Side-chain swaps in a nanobody modelled against a TfoX N-terminal domain-containing protein

A loop methionine was the most distinctive residue of this site on a TfoX N-terminal domain-containing protein from Bacillaceae, lying among side chains from the nanobody's framework and its three binding loops (CDRs). All structures and changes in binding described here were computed, and none was measured.

Target sequence: MEGTIERFESLRTELINHYEATKGSIFGHKGLKVQGKVFVFYNEPNIVVKLKSDDVVRALKLNGAKNFDPMGGKPMREWVEIPYGDHQQWFEYSLKGMAYVKSLLKK

Starting nanobody: QVQLQESGGGLVQAGGSLRLSCTASGRTSSINMMGWFRQAPGKEREFVATVELDTGYEDYADSVKGRFTISRDNAKNTVYLQMNSLKPEDTAVYYCAARALVDIVRRKFEVYWGQGTQVTVSS

Structure prediction before any mutation:
């Protein structure tokens, strides 16, 4: 409990200070944007990252990872929840998400 | 705490178009997503489309991509479903859904449902 939100805030600070990220939100959750589009957000006790298809396949192999399903009827195919138990992977997957979202903006 | 009112259902011939509306009332400032699900007789309710209200992020079921478009008017707390190229298999009761933050401290969300509107597509 104590480590989960603080781990996300540390990730947030690193990505803002040393990468292109800015504060943002989506689906009612606080997160990070790159060039105006959210690529990662916090859903206690997980992060949720937007990933290209091959990275989705890889991320879903992490223990406890699953697609985000906010309405309880259809998991969102490009958004993967990565639990705190895999928090050592959070930075790597956040960078993959940032790169993917940037690629969609063609800038 | 959130009430949803659907409208726009009806009878239409295959290949035709129909536009559904859903207006939210009550604690609407807490709503972060709205969307549409449908249920045909004898089947489970299935996802149709959603939109995230702050960003405009849209998602669609594969069966409706290219034919259905979700849109919103945030000032009116309303979402629309434009349904084009309708097929008999689109026949169902269409339900509006809204996801709202109901406990900011615990980060608890709830999904609210409308009563549904019938769409019937005849061949």
């Amino acid at each position: 409990m104590e480590g989960t939100i603080e781990r996300f805030e540390s990730l947030r600070t690193e990505l803002i200070n040393h990468y292109e990220a800015t504060k943002g939100s989506i689906f009612g959750h606080k997160g990070l944007k790159v060039q105006g589009k959210v690529f990662v957000f916090y859903n206690e006790p997980n992060i949720v990252v937007k990933l290209k298809s091959d990275d989705v396949v890889r991320a879903l192999k992490l223990n406890g990872a699953k697609n985000f399903d906010p309405m309880g009827g259809k998991p969102m195919r490009e958004w993967v929840e990565i639990p705190y138990g895999d928090h050592q992977q959070w930075f790597e997957y956040s960078l993959k998400g940032m790169a993917y979202v940037k690629s969609l903006l063609k800038k | 705490q959130v009430q949803l009112q659907e409208s726009g259902g009806g009878l239409v011939q295959a290949g035709g178009s129909l536009r559904l509306s859903c207006t939210a009332s009550g604690r609407t400032s807490s709503i972060n997503m709205m969307g549409w699900f449908r249920q045909a007789p004898g089947k489970e309710r299935e996802f149709v489309a959603t939109v995230e209200l702050d960003t405009g992020y849209e998602d669609y079921a594969d069966s409706v991509k290219g034919r259905f478009t979700i849109s919103r008017d945030n000032a009116k707390n309303t979402v629309y479903l434009q349904m084009n190229s309708l097929k008999p298999e689109d026949t169902a009761v269409y339900y509006c859904a809204a996801r709202a933050l109901v406990d900011i401290v615990r980060r608890k969300f709830e999904v609210y449902w409308g009563q549904g509107t019938q769409v019937t597509v005849s061949s």

Residues are numbered sequentially along each chain, not by an antibody scheme. The methionine was target M71, and a neighbouring target loop presented F27, G28 and the adjoining strand residues I26 and H29. Each variant carried one swap in the nanobody and was compared with the current lead, initially the starting design.

The first swap, A97L, enlarged a CDR3 alanine that only grazed target M71. Computed binding went down sharply. The variant could not be placed reliably on the target, perhaps because leucine needed more room than this position offered.

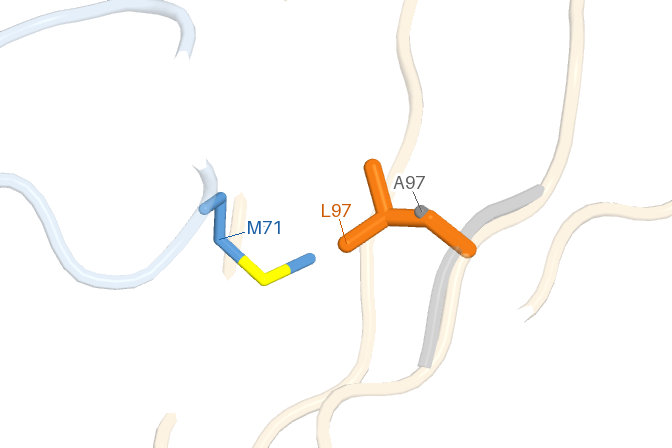
A97L near target M71, overlaid on the earlier design's pose, with the old side chain gray, the new one orange and target residues blue. Only one of the repeated predictions is pictured each time, with dashes for its possible hydrogen bonds; the text counts only contacts that most of the models share.

F109S replaced a CDR3 ring that rested against target G28 and H29. Predicted affinity decreased, and the modelled complex was uncertain. Glycine leaves the backbone exposed for a flat ring to lie on, and serine was probably too small to cover that surface.

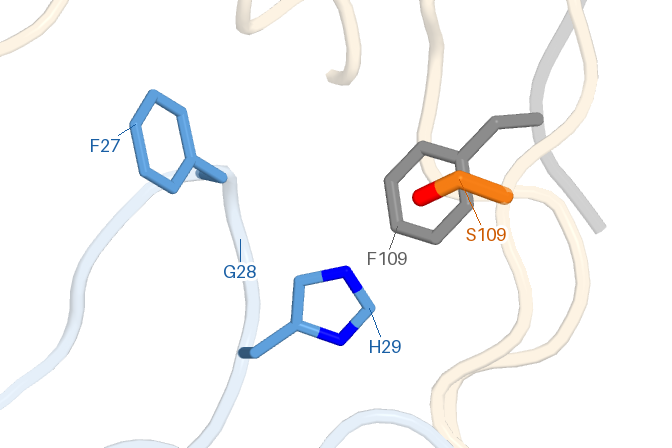
F109S with target F27, G28 and H29.

In CDR2, Y57K exchanged a tyrosine that contacted target F27, M76 and W79 and hydrogen-bonded to W79. The swap was predicted to be highly damaging. No dependable binding geometry emerged; a flexible, charged lysine was presumably a poor substitute for a ring among these largely nonpolar side chains.

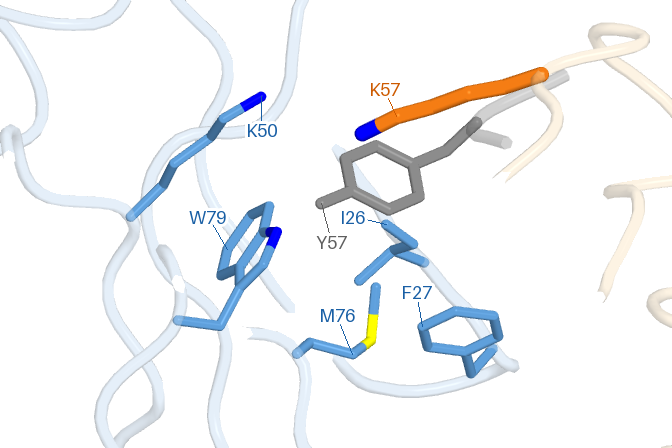
Y57K with target I26, F27, K50, M76 and W79.

R99S shortened a CDR3 arginine that hydrogen-bonded to target H29 and the backbone of F27 and P70, while lying against P70 and M71. Computed binding fell steeply, leaving the nanobody's placement unresolved. Serine probably lacked the reach to bridge the two target loops.

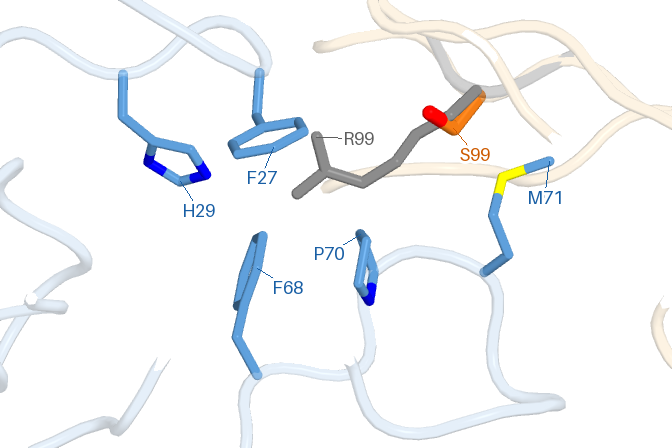
R99S overlaid on the earlier pose, with target F27, H29, F68, P70 and M71.

A97I put a branched side chain in place of the alanine at the edge of target M71. There was a large decrease in predicted affinity. As with leucine, no trustworthy complex was obtained, suggesting that the slight contact did not signal an empty pocket.

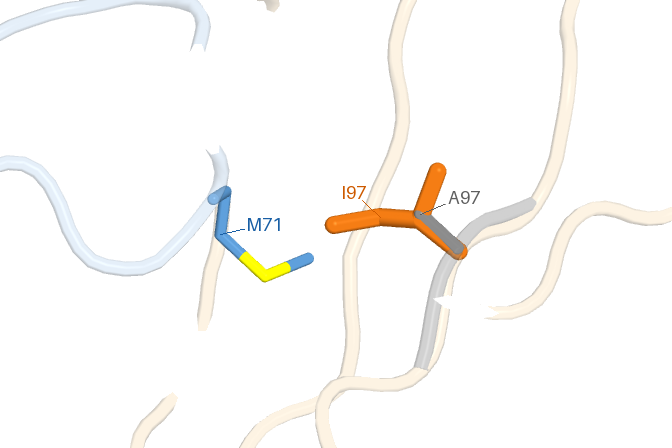
A97I overlaid on the earlier pose, with target M71.

F109Y added a hydroxyl to the ring lying over target G28 and H29. Computed binding went down. The variant's position on the target was uncertain, so no contacts were available to explain the cost of so modest a change.

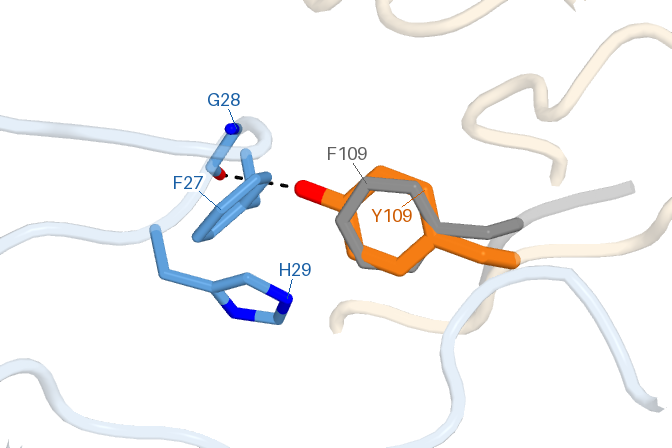
F109Y with target F27, G28 and H29.

E52R reversed the charge of a CDR2 glutamate that touched target I26 and F27 and hydrogen-bonded to the F27 backbone. This was predicted to be severely damaging, and the model gave no reliable arrangement. A carboxylate can accept a hydrogen bond from a backbone NH, whereas the bulkier arginine is a donor and probably could not fill the same role.

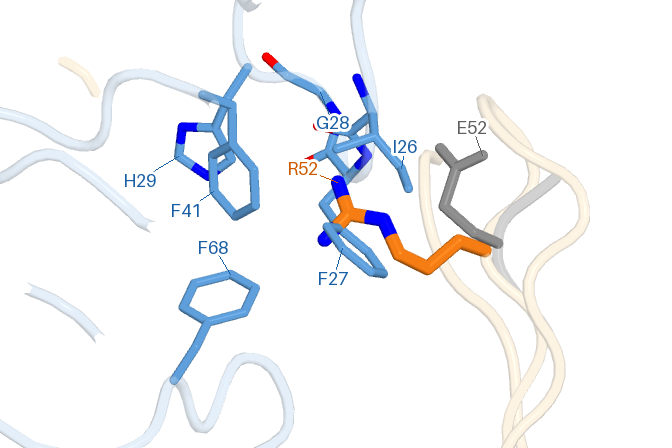
E52R overlaid on the earlier pose, with target I26, F27, G28, H29, F41 and F68.

T50R lengthened a CDR2 threonine that sat against target M71. Predicted affinity decreased. The binding mode was left in doubt, but a long, charged side chain may have been hard to accommodate beside the nonpolar methionine.

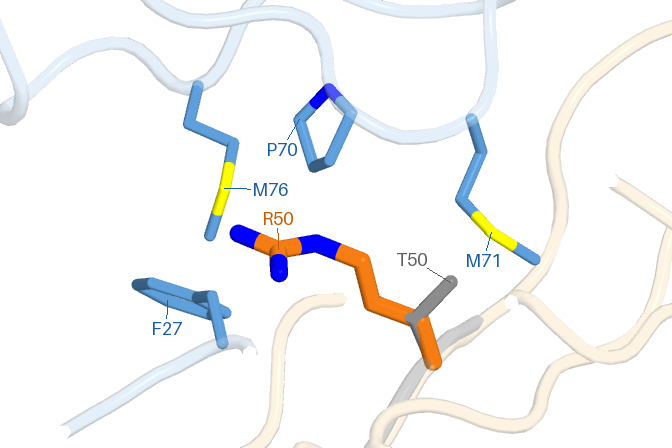
T50R overlaid on the earlier pose, with target F27, P70, M71 and M76.

E52D removed one methylene from the glutamate that met target I26 and F27. Computed binding went up substantially, and this variant became the current lead. Aspartate kept both contacts and the hydrogen bond to the F27 backbone. Elsewhere, nanobody D54 gained a hydrogen bond to target S25 and Y57 reached target I26, while nanobody M33 and Y57 lost touch with target M71 and M76, respectively. The shorter acid may have let CDR2 settle more snugly along the target strand.

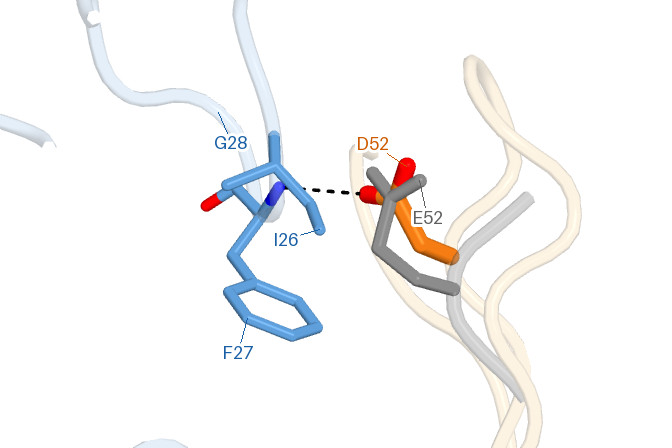
E52D with target I26, F27 and G28.

With E52D carried forward, R99W replaced the arginine linking target F27 and H29 to P70 and M71. Predicted affinity dropped markedly, and no convincing complex was found. Tryptophan offered bulk, but its rigid ring and single donor probably could not reproduce the arginine's spread of hydrogen bonds.

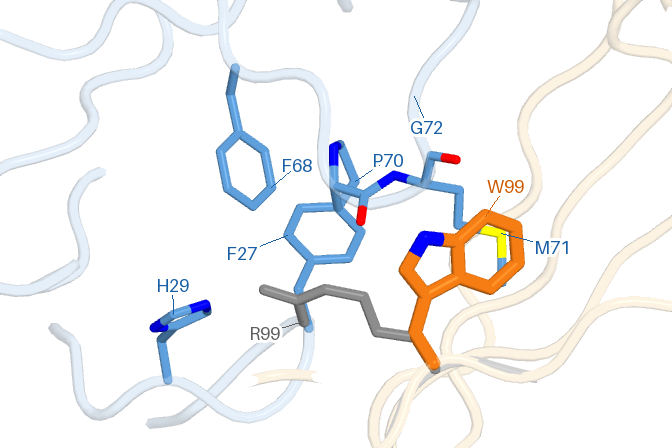
R99W overlaid on the earlier pose, with target F27, H29, F68, P70, M71 and G72.

R99D put an acid in place of the same arginine, facing the backbone of target F27 and P70. The swap was predicted to be very damaging. Placement was again unreliable. Together, the serine, tryptophan and aspartate variants suggested a need for both length and hydrogen-bond donors, which suit backbone carbonyls.

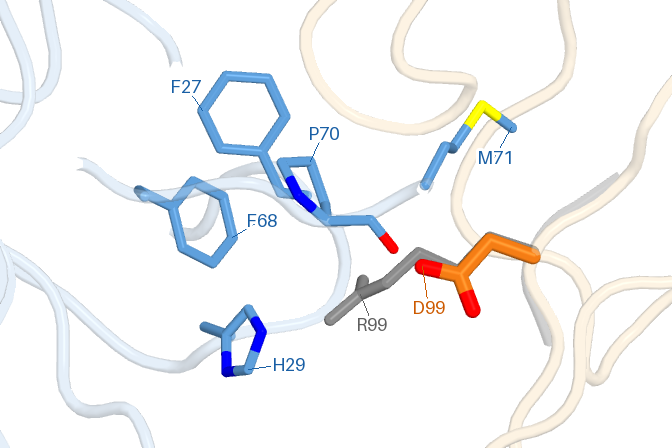
R99D overlaid on the earlier pose, with target F27, H29, F68, P70 and M71.

F109Y was then made in the E52D background, where phenylalanine still covered target G28 and H29. Computed binding was essentially unchanged, and the swap was not kept. Tyrosine preserved the packing and added hydrogen bonds to H29 and the G28 backbone, which may have only repaid the cost of removing water from its hydroxyl. The contacts did not explain why the same swap had fared worse in the starting design.

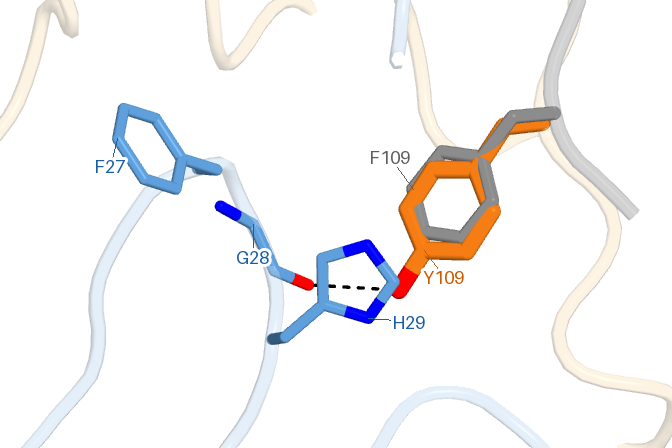
F109Y in the E52D background, with target F27, G28 and H29.

Y57E substituted an acid for the tyrosine that now lay against target I26, F27 and W79 and hydrogen-bonded to W79. A large fall in computed binding followed. Glutamate merely brushed I26, and the hydrogen bond from nanobody D54 to target S25 disappeared. With both charges having fared poorly here, the ring's broad surface appeared to be what mattered.

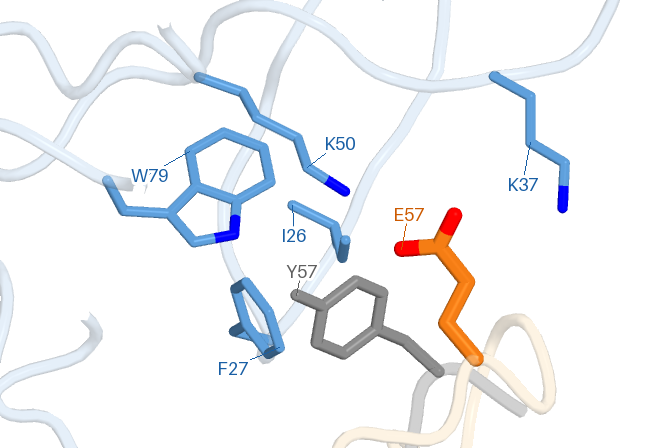
Y57E with target I26, F27, K37, K50 and W79.

T55V replaced the hydroxyl of a CDR2 threonine touching target I26 with a methyl group. Predicted affinity decreased. Valine still met I26, and nanobody M33 regained target M71. Nanobody D54 traded its hydrogen bond to target S25 for one to the F27 backbone and a contact with I26. These changes did not clearly explain the loss, though the position may prefer a polar group.

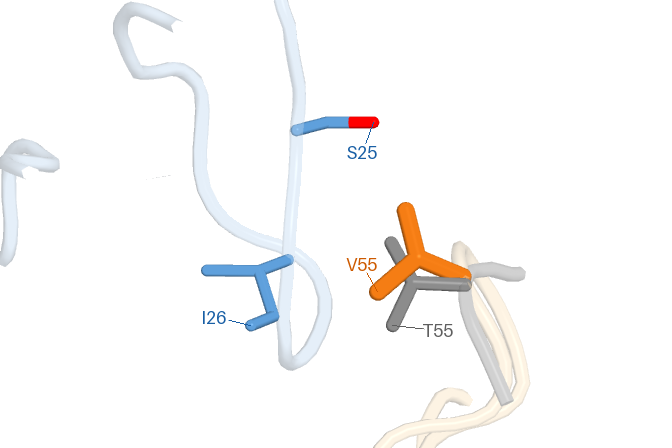
T55V with target S25 and I26.

F109T placed a small, branched residue where the ring had covered target G28 and H29. Computed binding went down strongly, and the complex could not be modelled with confidence. Like serine, threonine probably offered too little flat surface for this patch.

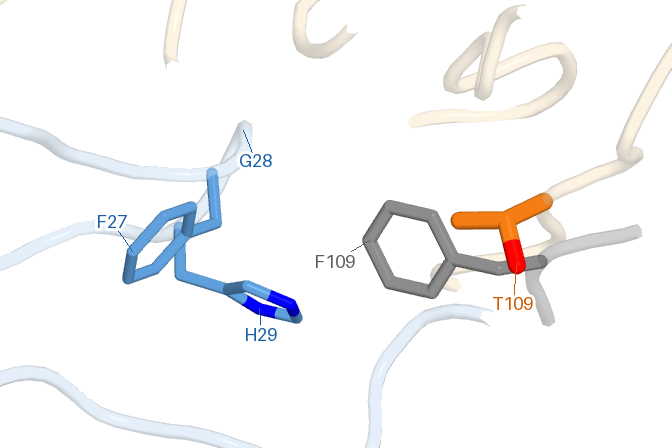
F109T with target F27, G28 and H29.

G35P altered a glycine at the end of CDR1 that made only glancing contact with target M71. The swap was predicted to be damaging. Proline did fit against M71, but nanobody T50 lost its own contact with that methionine, and a salt bridge between nanobody D59 and target K74 was broken. Proline's constrained backbone may have shifted its neighbours at a cost exceeding the local gain.

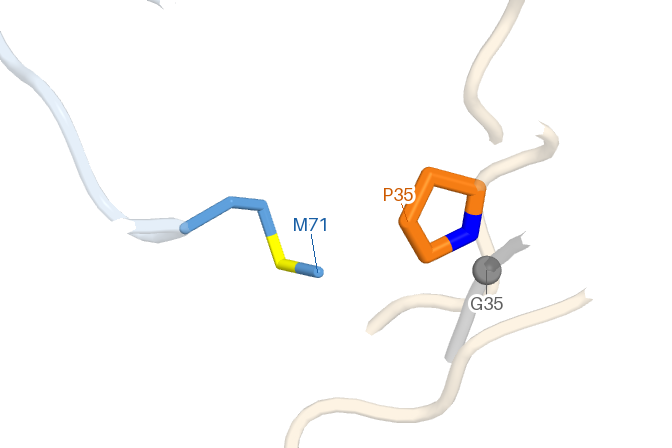
G35P with target M71.

T55D introduced a negative charge at the threonine beside target I26. Predicted affinity increased, making this variant the current lead. Aspartate retained I26 and extended the interface to target K37 and V38, forming a salt bridge with K37 and a hydrogen bond to the V38 backbone, while its own backbone hydrogen-bonded to K37. Nanobody M33 and Y57 recovered their contacts with target M71 and M76, respectively, although the hydrogen bonds from Y57 to target W79 and from R99 to target H29 were lost. The gain probably came from pairing with the lysine and backbone, which valine's side chain could not do.

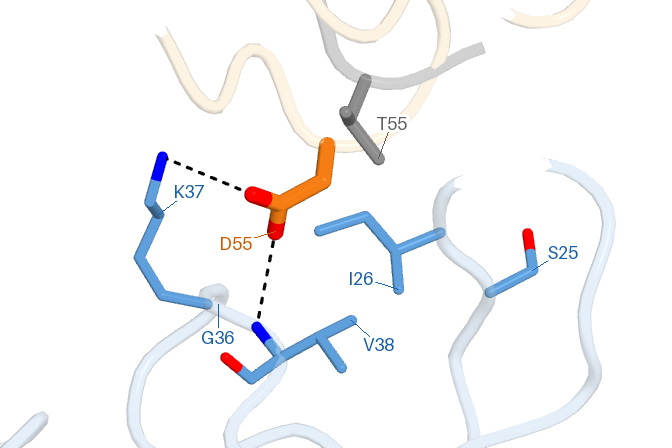
T55D with target S25, I26, G36, K37 and V38.

The best design overall combined E52D and T55D. Its predicted binding was far stronger than that of the starting nanobody, and its interface was modelled with confidence.

Final nanobody: QVQLQESGGGLVQAGGSLRLSCTASGRTSSINMMGWFRQAPGKEREFVATVDLDDGYEDYADSVKGRFTISRDNAKNTVYLQMNSLKPEDTAVYYCAARALVDIVRRKFEVYWGQGTQVTVSS

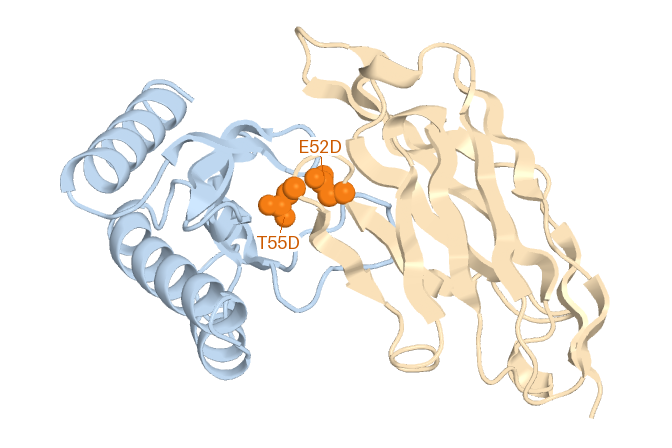
The whole final complex, with the target pale blue, the nanobody pale orange and the side chains that differ from the start shown as orange spheres.

For this target, the predictions favored short acids in CDR2, with aspartate at nanobody position 52 against the target F27 backbone and at 55 beside target K37 and V38. They favored arginine at 99, spanning the backbone of target F27 and P70, and tyrosine at 57, over target I26, F27, M76 and W79. Position 109 was best served by an aromatic ring on target G28 and H29, with phenylalanine the safer choice because tyrosine at most matched it. Nanobody M33, F37 and V111 surrounded target M71, and D59 and D62 formed salt bridges with target K74 and R77, although none of these positions was varied.

The predictions disfavored extra bulk around target M71, whether leucine or isoleucine at nanobody position 97, arginine at 50 or proline at 35. They also argued against arginine at 52, valine at 55, either charge at 57, small polar residues at 109 and every tested replacement of nanobody R99. Added contacts alone did not ensure stronger computed binding, and both gains came from fitting an aspartate to polar groups on the target.